# Helix packing and charge at a tyrosine-lined site on 13822_t:CDS:1

This chapter concerns a 71-residue minibinder placed against 13822_t:CDS:1, a protein from Gigasporaceae. The site is mostly helical and chemically mixed. Tyrosines, leucines and a phenylalanine offer greasy and aromatic surface, while lysines and acidic residues lie close around them. A binder therefore has to bury hydrophobic side chains without stranding polar groups, and to place its charges opposite the right partners. Structures and outcomes alike were computed, not measured: the effect of each change was inferred from a model's own view of the interface.

The target sequence was: MEHLCEDMFFAALKDYQCEKYEASFEKFKKAAYKYIANSKYKDYAKYYLALHYKLGKPIKNDKKAYELFNEVTRAQSDSKYKDYAKYHLALHYKDIKNYKNAYDLFNQVAKSNSRYNDDAKYMLAKCYESGRGVGKDYKRAFDIYLDLLGGKSHYENSDKKYYNKELEDDVKFKLANCYSNGQGVAKDDNKAYQLYLDLSKSKKY

The starting binder sequence was: MSVRSRLGRLLAEMRADEEDPDGWSADDLENHRNVRAHFERIVREREARGRPLTDEQAEEIIRFLERLRRR

The two are predicted to dock like this:
């Protein structure tokens, strides 16, 4: 019973990684709902099924994505997917302008050992920068951006170490803005200038 | 046209782009404005001090800004 759900989950994941999204979607639905026996792979499958609905590959349904991410966060099994689901819920709350709930969830993920730890810290800094879901605080935003750039990922858990060059470049852009406008740090046009020009070598900028 | 005149024109074109931001996210528009304003200030302040940007510095800025605009 459990191994059938597990086998279906890994078959679905293989299709997902090969970008066979229709096959992956159908297999994740089976892993999540077809089998009666309780299995941690049901919750893992619900996470990926939620991703399918969020991305619209093949069918976009933001309501179902949200419901599935919530189910994953409440799952009894302890797994990395709980923190992953919290991150996506936080993004959903931000998109529907429920900034308080977005901030609260980003804060929880930023304190976790998730692969989304640095991504959540970046989103927290943006919350402080804009005053969305929390009082505006340029100093806190700057300190977070500086921590993200100056340190390697603080992520040392069982997940593989994750380096995100695109996030690093986004953080450089935000730090340049901070120095250029004196937001949370003394204005320093020379530092802003150098950071902007460093980004000219970026694949994203 | 001089390199500094080219930079001035490019900054003016960026300002015009910001007035028709169809297809831009709010974040992309704000980032574009921040970059433009920063380099406009650099140019203005350097000229006010009698220490204008060198041609090499202006060319480097032009290359960066042109890449930013093409996105």
């Amino acid at each position: 019973m459990e191994h059938l759900c597990e086998d279906m989950f890994f078959a679905a994941l293989k299709d997902y990684q090969c970008e066979k999204y229709e096959a992956s979607f159908e297999k994740f639905k089976k892993a999540a709902y077809k089998y009666i026996a309780n299995s941690k792979y049901k919750d893992y499958a619900k996470y990926y099924l939620a991703l399918h609905y969020k991305l619209g590959k093949p069918i976009k349904n933001d309501k179902k994505a949200y419901e599935l991410f919530n189910e994953v966060t409440r799952a009894q099994s302890d797994s990395k997917y709980k923190d992953y689901a919290k991150y996506h819920l936080a993004l959903h709350y931000k998109d529907i302008k429920n900034y308080k709930n977005a901030y609260d969830l980003f804060n929880q993920v930023a304190k976790s050992n998730s692969r989304y730890n640095d991504d959540a810290k970046y989103m927290l800094a943006k919350c402080y920068e804009s005053g969305r879901g929390v009082g505006k605080d340029y100093k806190r935003a700057f300190d977070i951006y500086l921590d993200l750039l100056g340190g390697k990922s603080h992520y040392e858990n069982s997940d593989k170490k994750y380096y995100n060059k695109e996030l690093e470049d986004d953080v450089k852009f935000k730090l340049a803005n901070c120095y250029s406008n004196g937001q949370g740090v003394a204005k320093d046009d020379n530092k802003a200038y150098q950071l902007y020009l460093d980004l000219s070598k970026s694949k994203k900028y | 046209m001089s390199v500094r005149s080219r930079l001035g024109r490019l900054l003016a074109e960026m300002r015009a782009d910001e007035e028709d931001p169809d297809g831009w996210s709010a974040d992309d528009l704000e980032n574009h404005r921040n970059v433009r304003a920063h380099f406009e200030r650099i140019v203005r302040e350097r000229e006010a001090r009698g220490r204008p940007l060198t041609d090499e510095q202006a060319e480097e800025i032009i290359r960066f800004l042109e890449r930013l605009r093409r996105r």

The binder met the target mainly through its helices 2 and 3. In the starting model, V35, H38 and F39 of helix 2 lay against the target's F173, Y193 and Y196, while F64 of helix 3 covered Y196, L199 and S200. Around this core, the binder's D27 paired with the target's K126, R41 paired with D189, and R67 and R71 reached the target's C-terminal loop. Each variant below was built on the best design so far.

## The aromatic contacts of helices 2 and 3

The first variant, F39P/F64H, changed one aromatic residue on each of the two binding helices. Once these mutations were made, the predicted interaction with the target was severely undermined, and the starting design was kept. F39 had packed against the target's Y193 and Y196, and F64 against Y196, L199 and S200. With P39 and H64 the model no longer settled on a dependable binding arrangement, so no new contacts can be read. A likely reason is that proline disrupts a helix and histidine is more polar than phenylalanine, but the two effects were not separated.

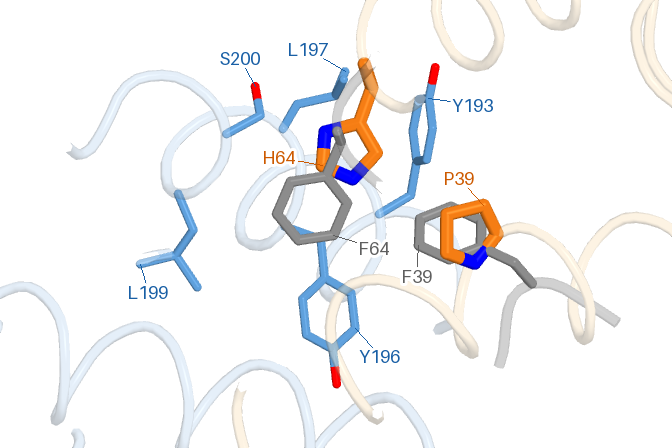
Close-up of F39P/F64H, with the old side chains in gray, the new ones in orange and the target's Y193, Y196, L197, L199 and S200 in blue. Here and below, any dashes link polar atoms that lie close in one sampled model; some don't hold up in repeat predictions, and the text doesn't count them.

## The end of helix 3 and the C-terminal tail

The next variant carried R67A, near the end of helix 3. It was predicted to bind the target more tightly than the starting design, and became the best design so far. R67 had hydrogen-bonded to the backbone of the target's S200, S202 and Y205 and had lain against Y205. A67 gave all of this up and touched only S200. The binder shifted on the target as a whole: E30 gained a salt bridge with K174, E60 a hydrogen bond to Y193, and L68 a hydrophobic contact with L199, while H38 lost its contacts with A192 and Y193. The small alanine may have allowed this closer fit by removing a long, charged side chain.

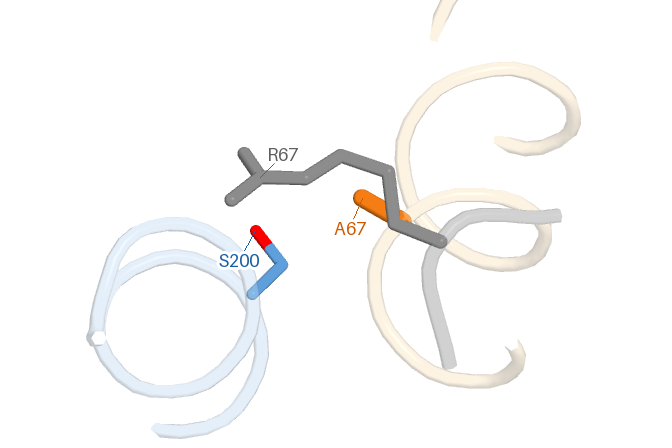
Close-up of R67A, with the old binder laid onto the new pose and the target's S200 shown.

N31H/R71L then altered the middle of the interface and the binder's C-terminal loop together. Following these mutations, the binder was predicted to bind the target much more weakly, and the R67A design was retained. In that design N31, on helix 2, packed against the target's F173, and R71 formed a salt bridge with D169. The model gave no reliable placement for H31 or L71. Leucine cannot replace the positive charge of arginine, which plausibly contributed, though the share owed to N31H is unknown.

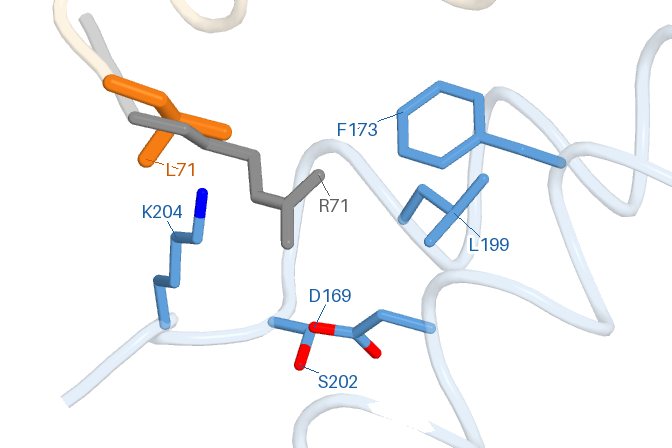
Close-up of R71L, with the variant laid onto the earlier design's pose and the target's D169, F173, L199, S202 and K204 shown.

## Around F64, V35 and E60

D28E/F64Y paired a mutation near the start of helix 2 with one in the middle of helix 3. Here the two mutations lowered predicted binding, plainly but not drastically, and neither was carried forward. D28 had formed a salt bridge with the target's K204, which E28 did not recover. Y64 kept F64's contacts with Y196, L197 and S200 and added packing and a backbone-directed hydrogen bond at Y205. Elsewhere, the salt bridges from D27 to K126 and from E30 to K174 disappeared, as did the hydrogen bond from E60 to Y193. The loss of these polar pairings may have outweighed what tyrosine gained.

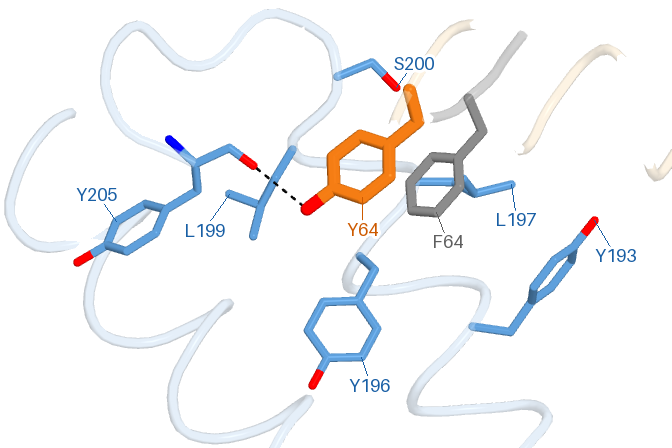
Close-up of F64Y, with the target's Y193, Y196, L197, L199, S200 and Y205 shown.

V35A/E60D shortened a side chain on each binding helix. In this variant the predicted bond with the target was far weaker than in the best design so far, which therefore stood. V35 had packed against both F173 and Y196 of the target; A35 reached only Y196. E60 had hydrogen-bonded to Y193 and lain against it, whereas D60 made only a marginal contact with L197. The salt bridge between R71 and D169 was lost as well. Both replacements are smaller than the originals, and the likeliest reading is that they left the surface less well filled.

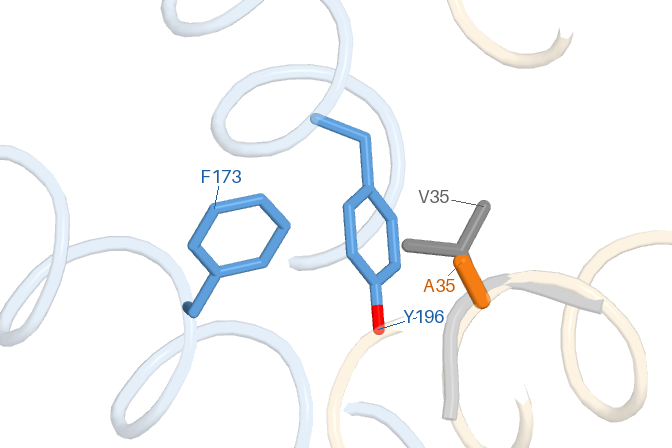
Close-up of V35A, with the target's F173 and Y196 shown.

## The start of helix 2 and position 68

N31Y/L68R enlarged the side chain facing the target's F173 and put a charge into a hydrophobic contact on helix 3. Once both were made, the predicted interaction with the target was severely undermined, and the R67A design stayed in place. Before the change, N31 lay against F173, and L68 against L199 and S200. Neither new residue could be placed with any confidence. A positive charge is poorly suited to the neighborhood of L199, which may explain part of the loss, but the variant does not separate the two mutations.

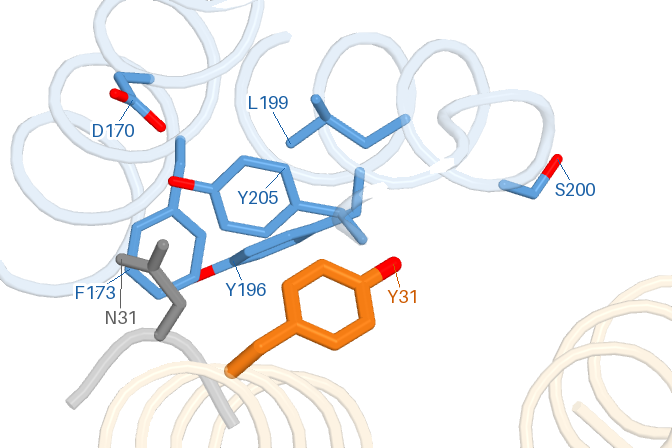
Close-up of N31Y, with the target's D170, F173, Y196, L199, S200 and Y205 shown.

D27E, made alone, lengthened an acidic side chain at the start of helix 2. This variant was predicted to bind the target far less tightly than the best design so far, and was set aside. D27 had formed a salt bridge with the target's K126 while lying close to D170, a residue of like charge. Glutamate keeps the negative charge, yet the model lost its hold on the binding arrangement. The contacts do not explain so large an effect.

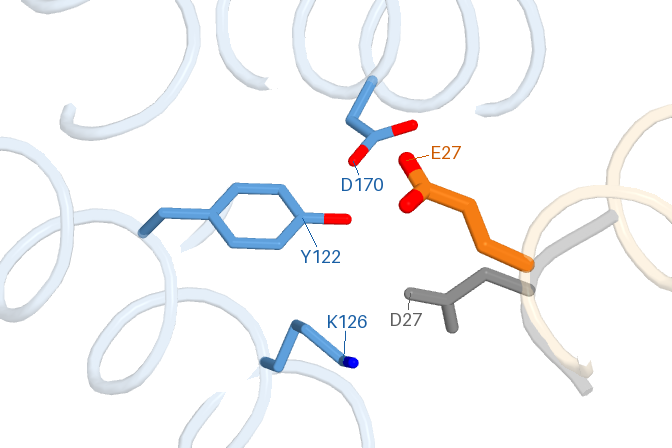
Close-up of D27E, with the variant laid onto the earlier design's pose and the target's Y122, K126 and D170 shown.

V35N/L68G removed hydrophobic character from both helices. Following these mutations, the binder was predicted to bind much more weakly, and the best design so far was unchanged. V35 had covered F173 and Y196 on the target, and L68 had covered L199 and S200. Asparagine is polar and glycine has no side chain, so neither would be expected to restore that hydrophobic cover; the model offered no trustworthy pose for either.

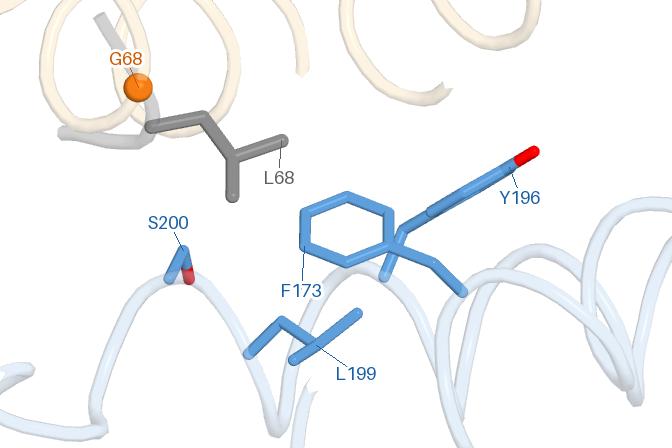
Close-up of L68G, with the target's F173, Y196, L199 and S200 shown.

D27L/N31G changed two neighboring contact positions on helix 2. Here the mutations lowered predicted binding by a wide margin, and both were dropped. D27 had paired with the target's K126, and N31 had packed against F173. With L27 and G31, the predicted complex lost its definition. Leucine cannot form a salt bridge with lysine, and glycine offers no side chain to F173, so either change could have contributed.

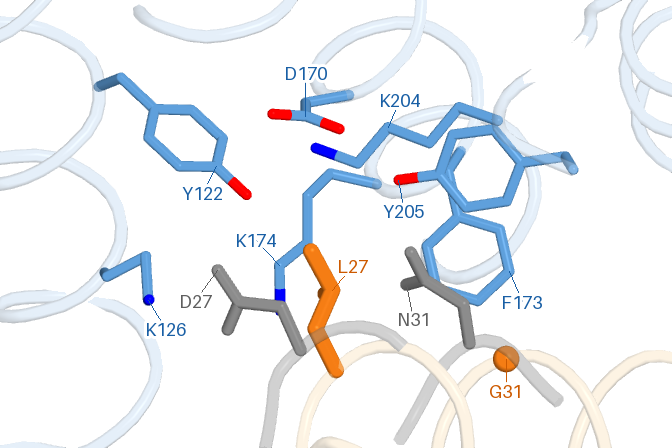
Close-up of D27L/N31G, with the target's Y122, K126, D170, F173, K174, K204 and Y205 shown.

D28E/L68I consisted of two conservative replacements, acid for acid and aliphatic for aliphatic. In this variant the predicted bond with the target was far weaker than in the best design so far, which was retained. D28 had held a salt bridge with the target's K204, while L68 had packed against L199 and S200. No secure arrangement emerged for E28 or I68. Charge and hydrophobicity were both preserved, so the difference may lie in side-chain length or shape, though the contacts do not settle it.

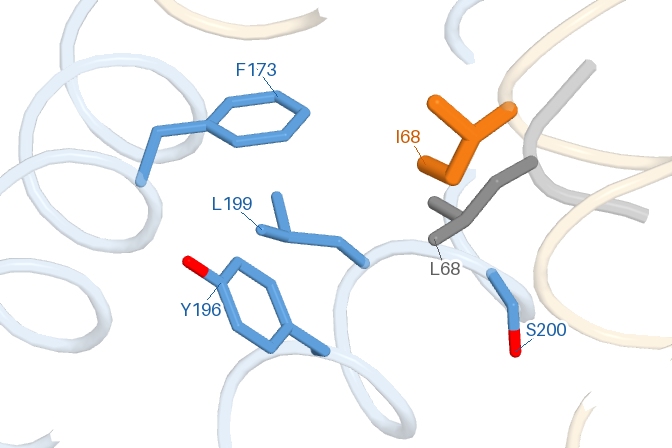
Close-up of L68I, with the target's F173, Y196, L199 and S200 shown.

## Polar anchors and the leucine of helix 3

D28E/R41K kept the sign of the charge at two positions on helix 2. Once these mutations were made, the predicted interaction was severely undermined, and the R67A design was kept. R41 had been a polar anchor, hydrogen-bonding to both the side chain and the backbone of the target's S180 and forming a salt bridge with D189, despite the nearby positive charge of K187. K41 found no dependable position, and neither did E28. Lysine carries the same charge but can make fewer hydrogen bonds than arginine, a plausible though unisolated cause.

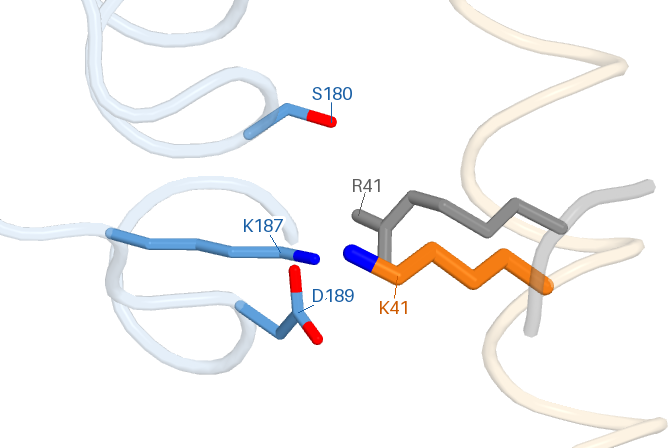
Close-up of R41K, with the target's S180, K187 and D189 shown.

E60R/L68R introduced two positive charges on helix 3. The variant was predicted to bind the target far less tightly than the best design so far, and went no further. E60 had hydrogen-bonded to the target's Y193, and L68 had covered L199 and S200. With arginine at both positions the model could not define the interface. L68R exchanged a hydrophobic side chain for a charged one, which probably suited L199 poorly, but E60R may have contributed too.

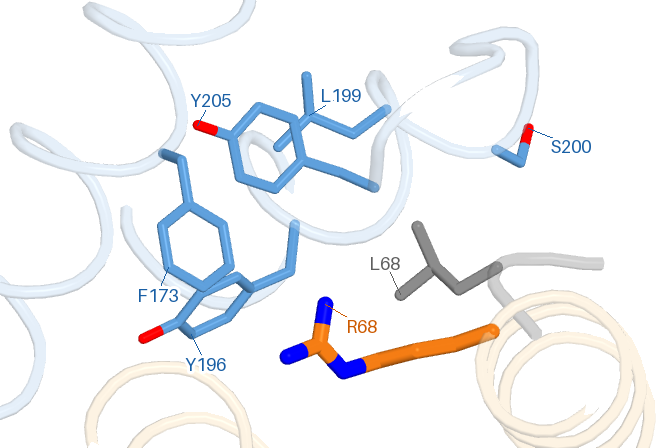
Close-up of L68R, with the target's F173, Y196, L199, S200 and Y205 shown.

L68M tested position 68 alone with another hydrophobic residue. Following this mutation, the binder was predicted to bind the target much more weakly, and leucine was kept. L68 had packed against L199 and S200; M68 had no reliably modelled contacts. Since methionine is also hydrophobic, greasiness alone does not seem to satisfy this position. Leucine's more compact, branched shape may matter, but the lost pose leaves this unproven.

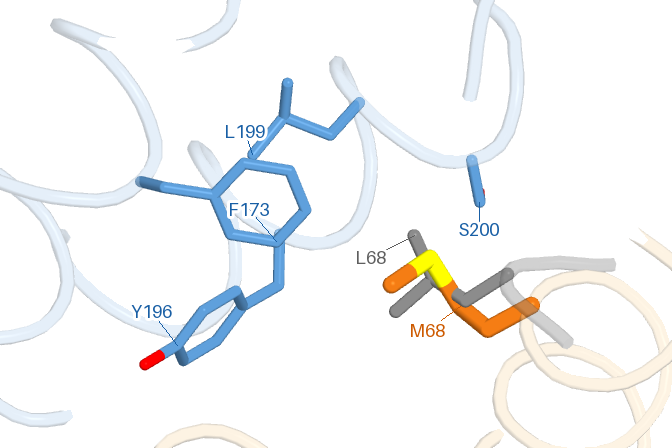
Close-up of L68M, with the target's F173, Y196, L199 and S200 shown.

## Position 38 among the target's tyrosines

D27E/H38F brought back the longer acid at position 27, now joined by an aromatic replacement in the middle of helix 2. Here the pair raised predicted binding, and the variant became the best design so far. E27 kept the salt bridge with the target's K126 and added packing and a hydrogen bond at Y122, although D170 remained close. H38 had hydrogen-bonded to S180 and touched S180, D189 and Y196. F38 gave up the hydrogen bond but also covered A192 and Y193. D27E alone had fared far worse on the same background, so the comparison points to H38F as the change that made the pair succeed, probably because phenylalanine is more hydrophobic and suits this tyrosine-rich surface.

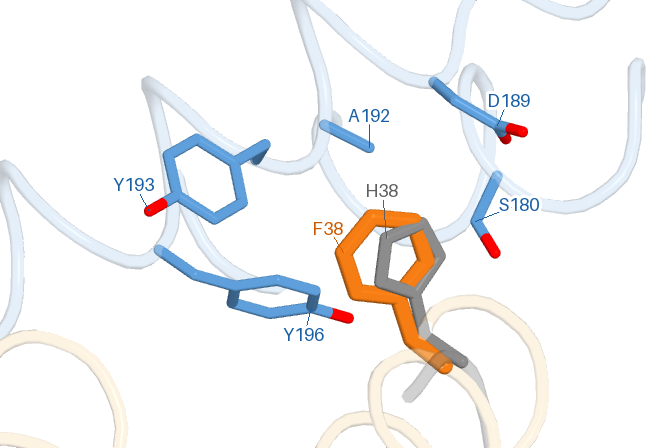
Close-up of H38F, with the target's S180, D189, A192, Y193 and Y196 shown.

F38W/R71Q enlarged that aromatic residue and removed the charge at the C-terminus. In this variant the predicted bond with the target was far weaker than in the best design so far, so F38 and R71 remained. W38 kept all of F38's contacts and even gained a hydrogen bond to D189. Q71, however, lost the packing of R71 against K204, and E27 lost its hydrogen bond to Y122 while forming a salt bridge with K174. Tryptophan's extra bulk may have disturbed the fit, but the contacts do not clearly account for the size of the loss.

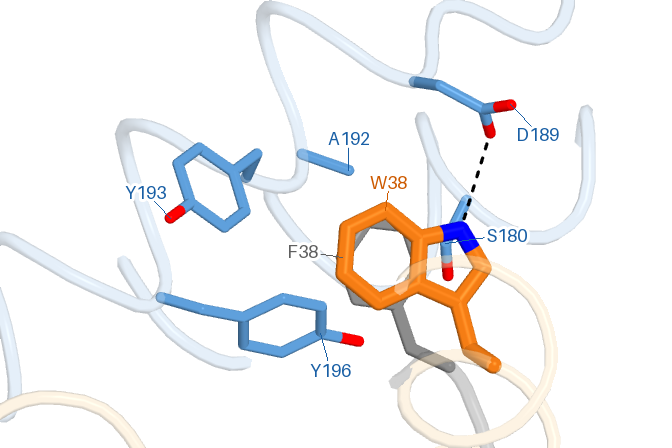
Close-up of F38W, with the target's S180, D189, A192, Y193 and Y196 shown.

## The hydrophobic center of helix 3

S5V/F64L combined a mutation on helix 1, away from the target, with an aromatic-to-aliphatic change at the center of helix 3. Once these were made, the predicted interaction with the target was strengthened, and the variant became the best design so far. Neither S5 nor V5 made a steady contact with the target. F64 had packed against Y196, L199 and S200; L64 lost L199 but took up Y193 and L197, and L68 also settled against S200. The smaller leucine may have fitted better among these side chains, although the contribution of S5V was not tested separately.

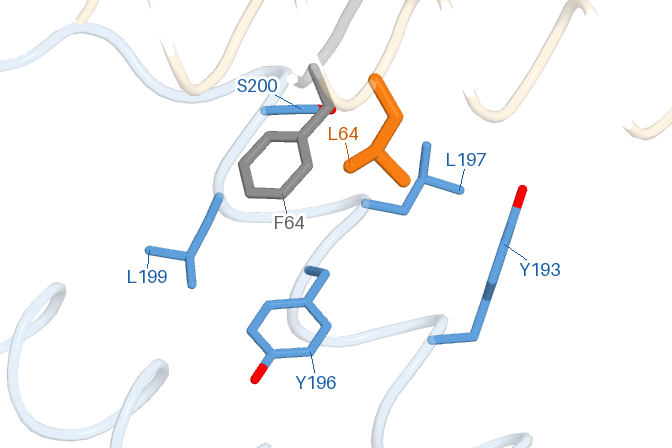
Close-up of F64L, with the target's Y193, Y196, L197, L199 and S200 shown.

I61L/L64M exchanged hydrophobic residues for others of similar character on helix 3. The variant was predicted to bind the target about as tightly as the best design so far, which was left unchanged. I61 had made only slight contact with the target's Y193, while L61 packed against it properly. M64 kept L64's contacts with Y193, Y196, L197 and S200, and L68 gained a contact with F173. Preserved hydrophobic cover is consistent with the steady outcome, and the added contacts brought no evident benefit.

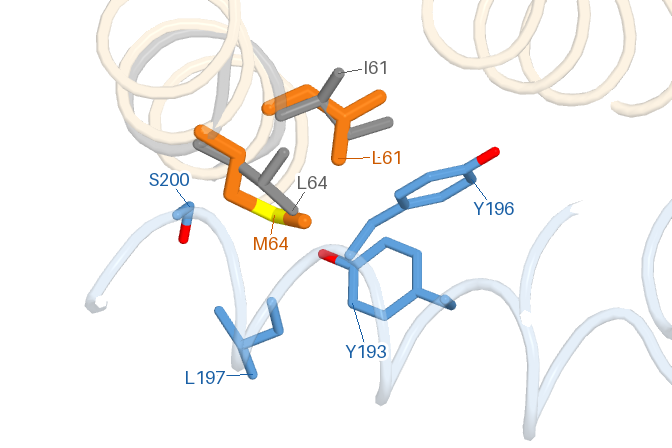
Close-up of I61L/L64M, with the target's Y193, Y196, L197 and S200 shown.

## What this site asks of a binder

The best design overall was the S5V/F64L variant, which also carried R67A, D27E and H38F. It was predicted to bind far more strongly than the starting design.

The sequence of the best design was: MSVRVRLGRLLAEMRADEEDPDGWSAEDLENHRNVRAFFERIVREREARGRPLTDEQAEEIIRLLEALRRR

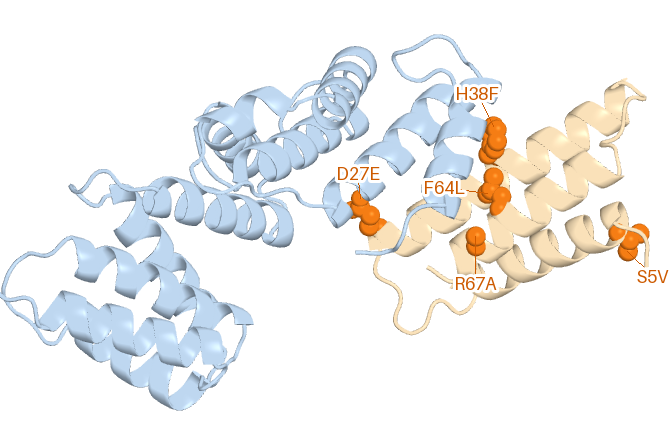
The whole complex, with the target in pale blue, the binder in pale orange and the side chains that differ from the start as orange spheres.

The predictions favored a hydrophobic core set within a ring of matched polar contacts. At position 38, phenylalanine suited the surface formed by the target's A192, Y193 and Y196; histidine covered less of it, and tryptophan came with a large loss, though alongside R71Q. At position 64, leucine was favored and methionine looked tolerable, while tyrosine and histidine appeared only in weaker variants that also carried other mutations. V35 was best left as valine against F173 and Y196, since alanine and asparagine both accompanied large losses, again in combination.

Position 68 was the most exacting. Methionine alone was enough to cost the predicted interface, and arginine, glycine and isoleucine also failed in paired variants. The predictions therefore favored leucine there, facing L199 and S200. At position 67, by contrast, the small alanine was preferred to a long arginine, despite the hydrogen bonds arginine had made.

Among the polar positions, R41 was best kept for S180 and D189, and an acid at position 27 for K126. Glutamate at 27 was favorable only together with F38, so its value appeared to depend on its surroundings. E60 was best kept near Y193, N31 against F173, and R71 near D169 and K204, though the evidence at these positions came only from combined mutations. The same doubt applied to D28E, which never appeared in an improved variant. F39 was best left in place, and proline avoided within this binding helix.

The broader lesson is that more contacts did not guarantee stronger predicted binding. The predictions favored side chains whose size and polarity matched their immediate neighbors, and counselled against charge in the hydrophobic center, lost volume beside F173 and Y196, and the assumption that a conservative replacement is a safe one.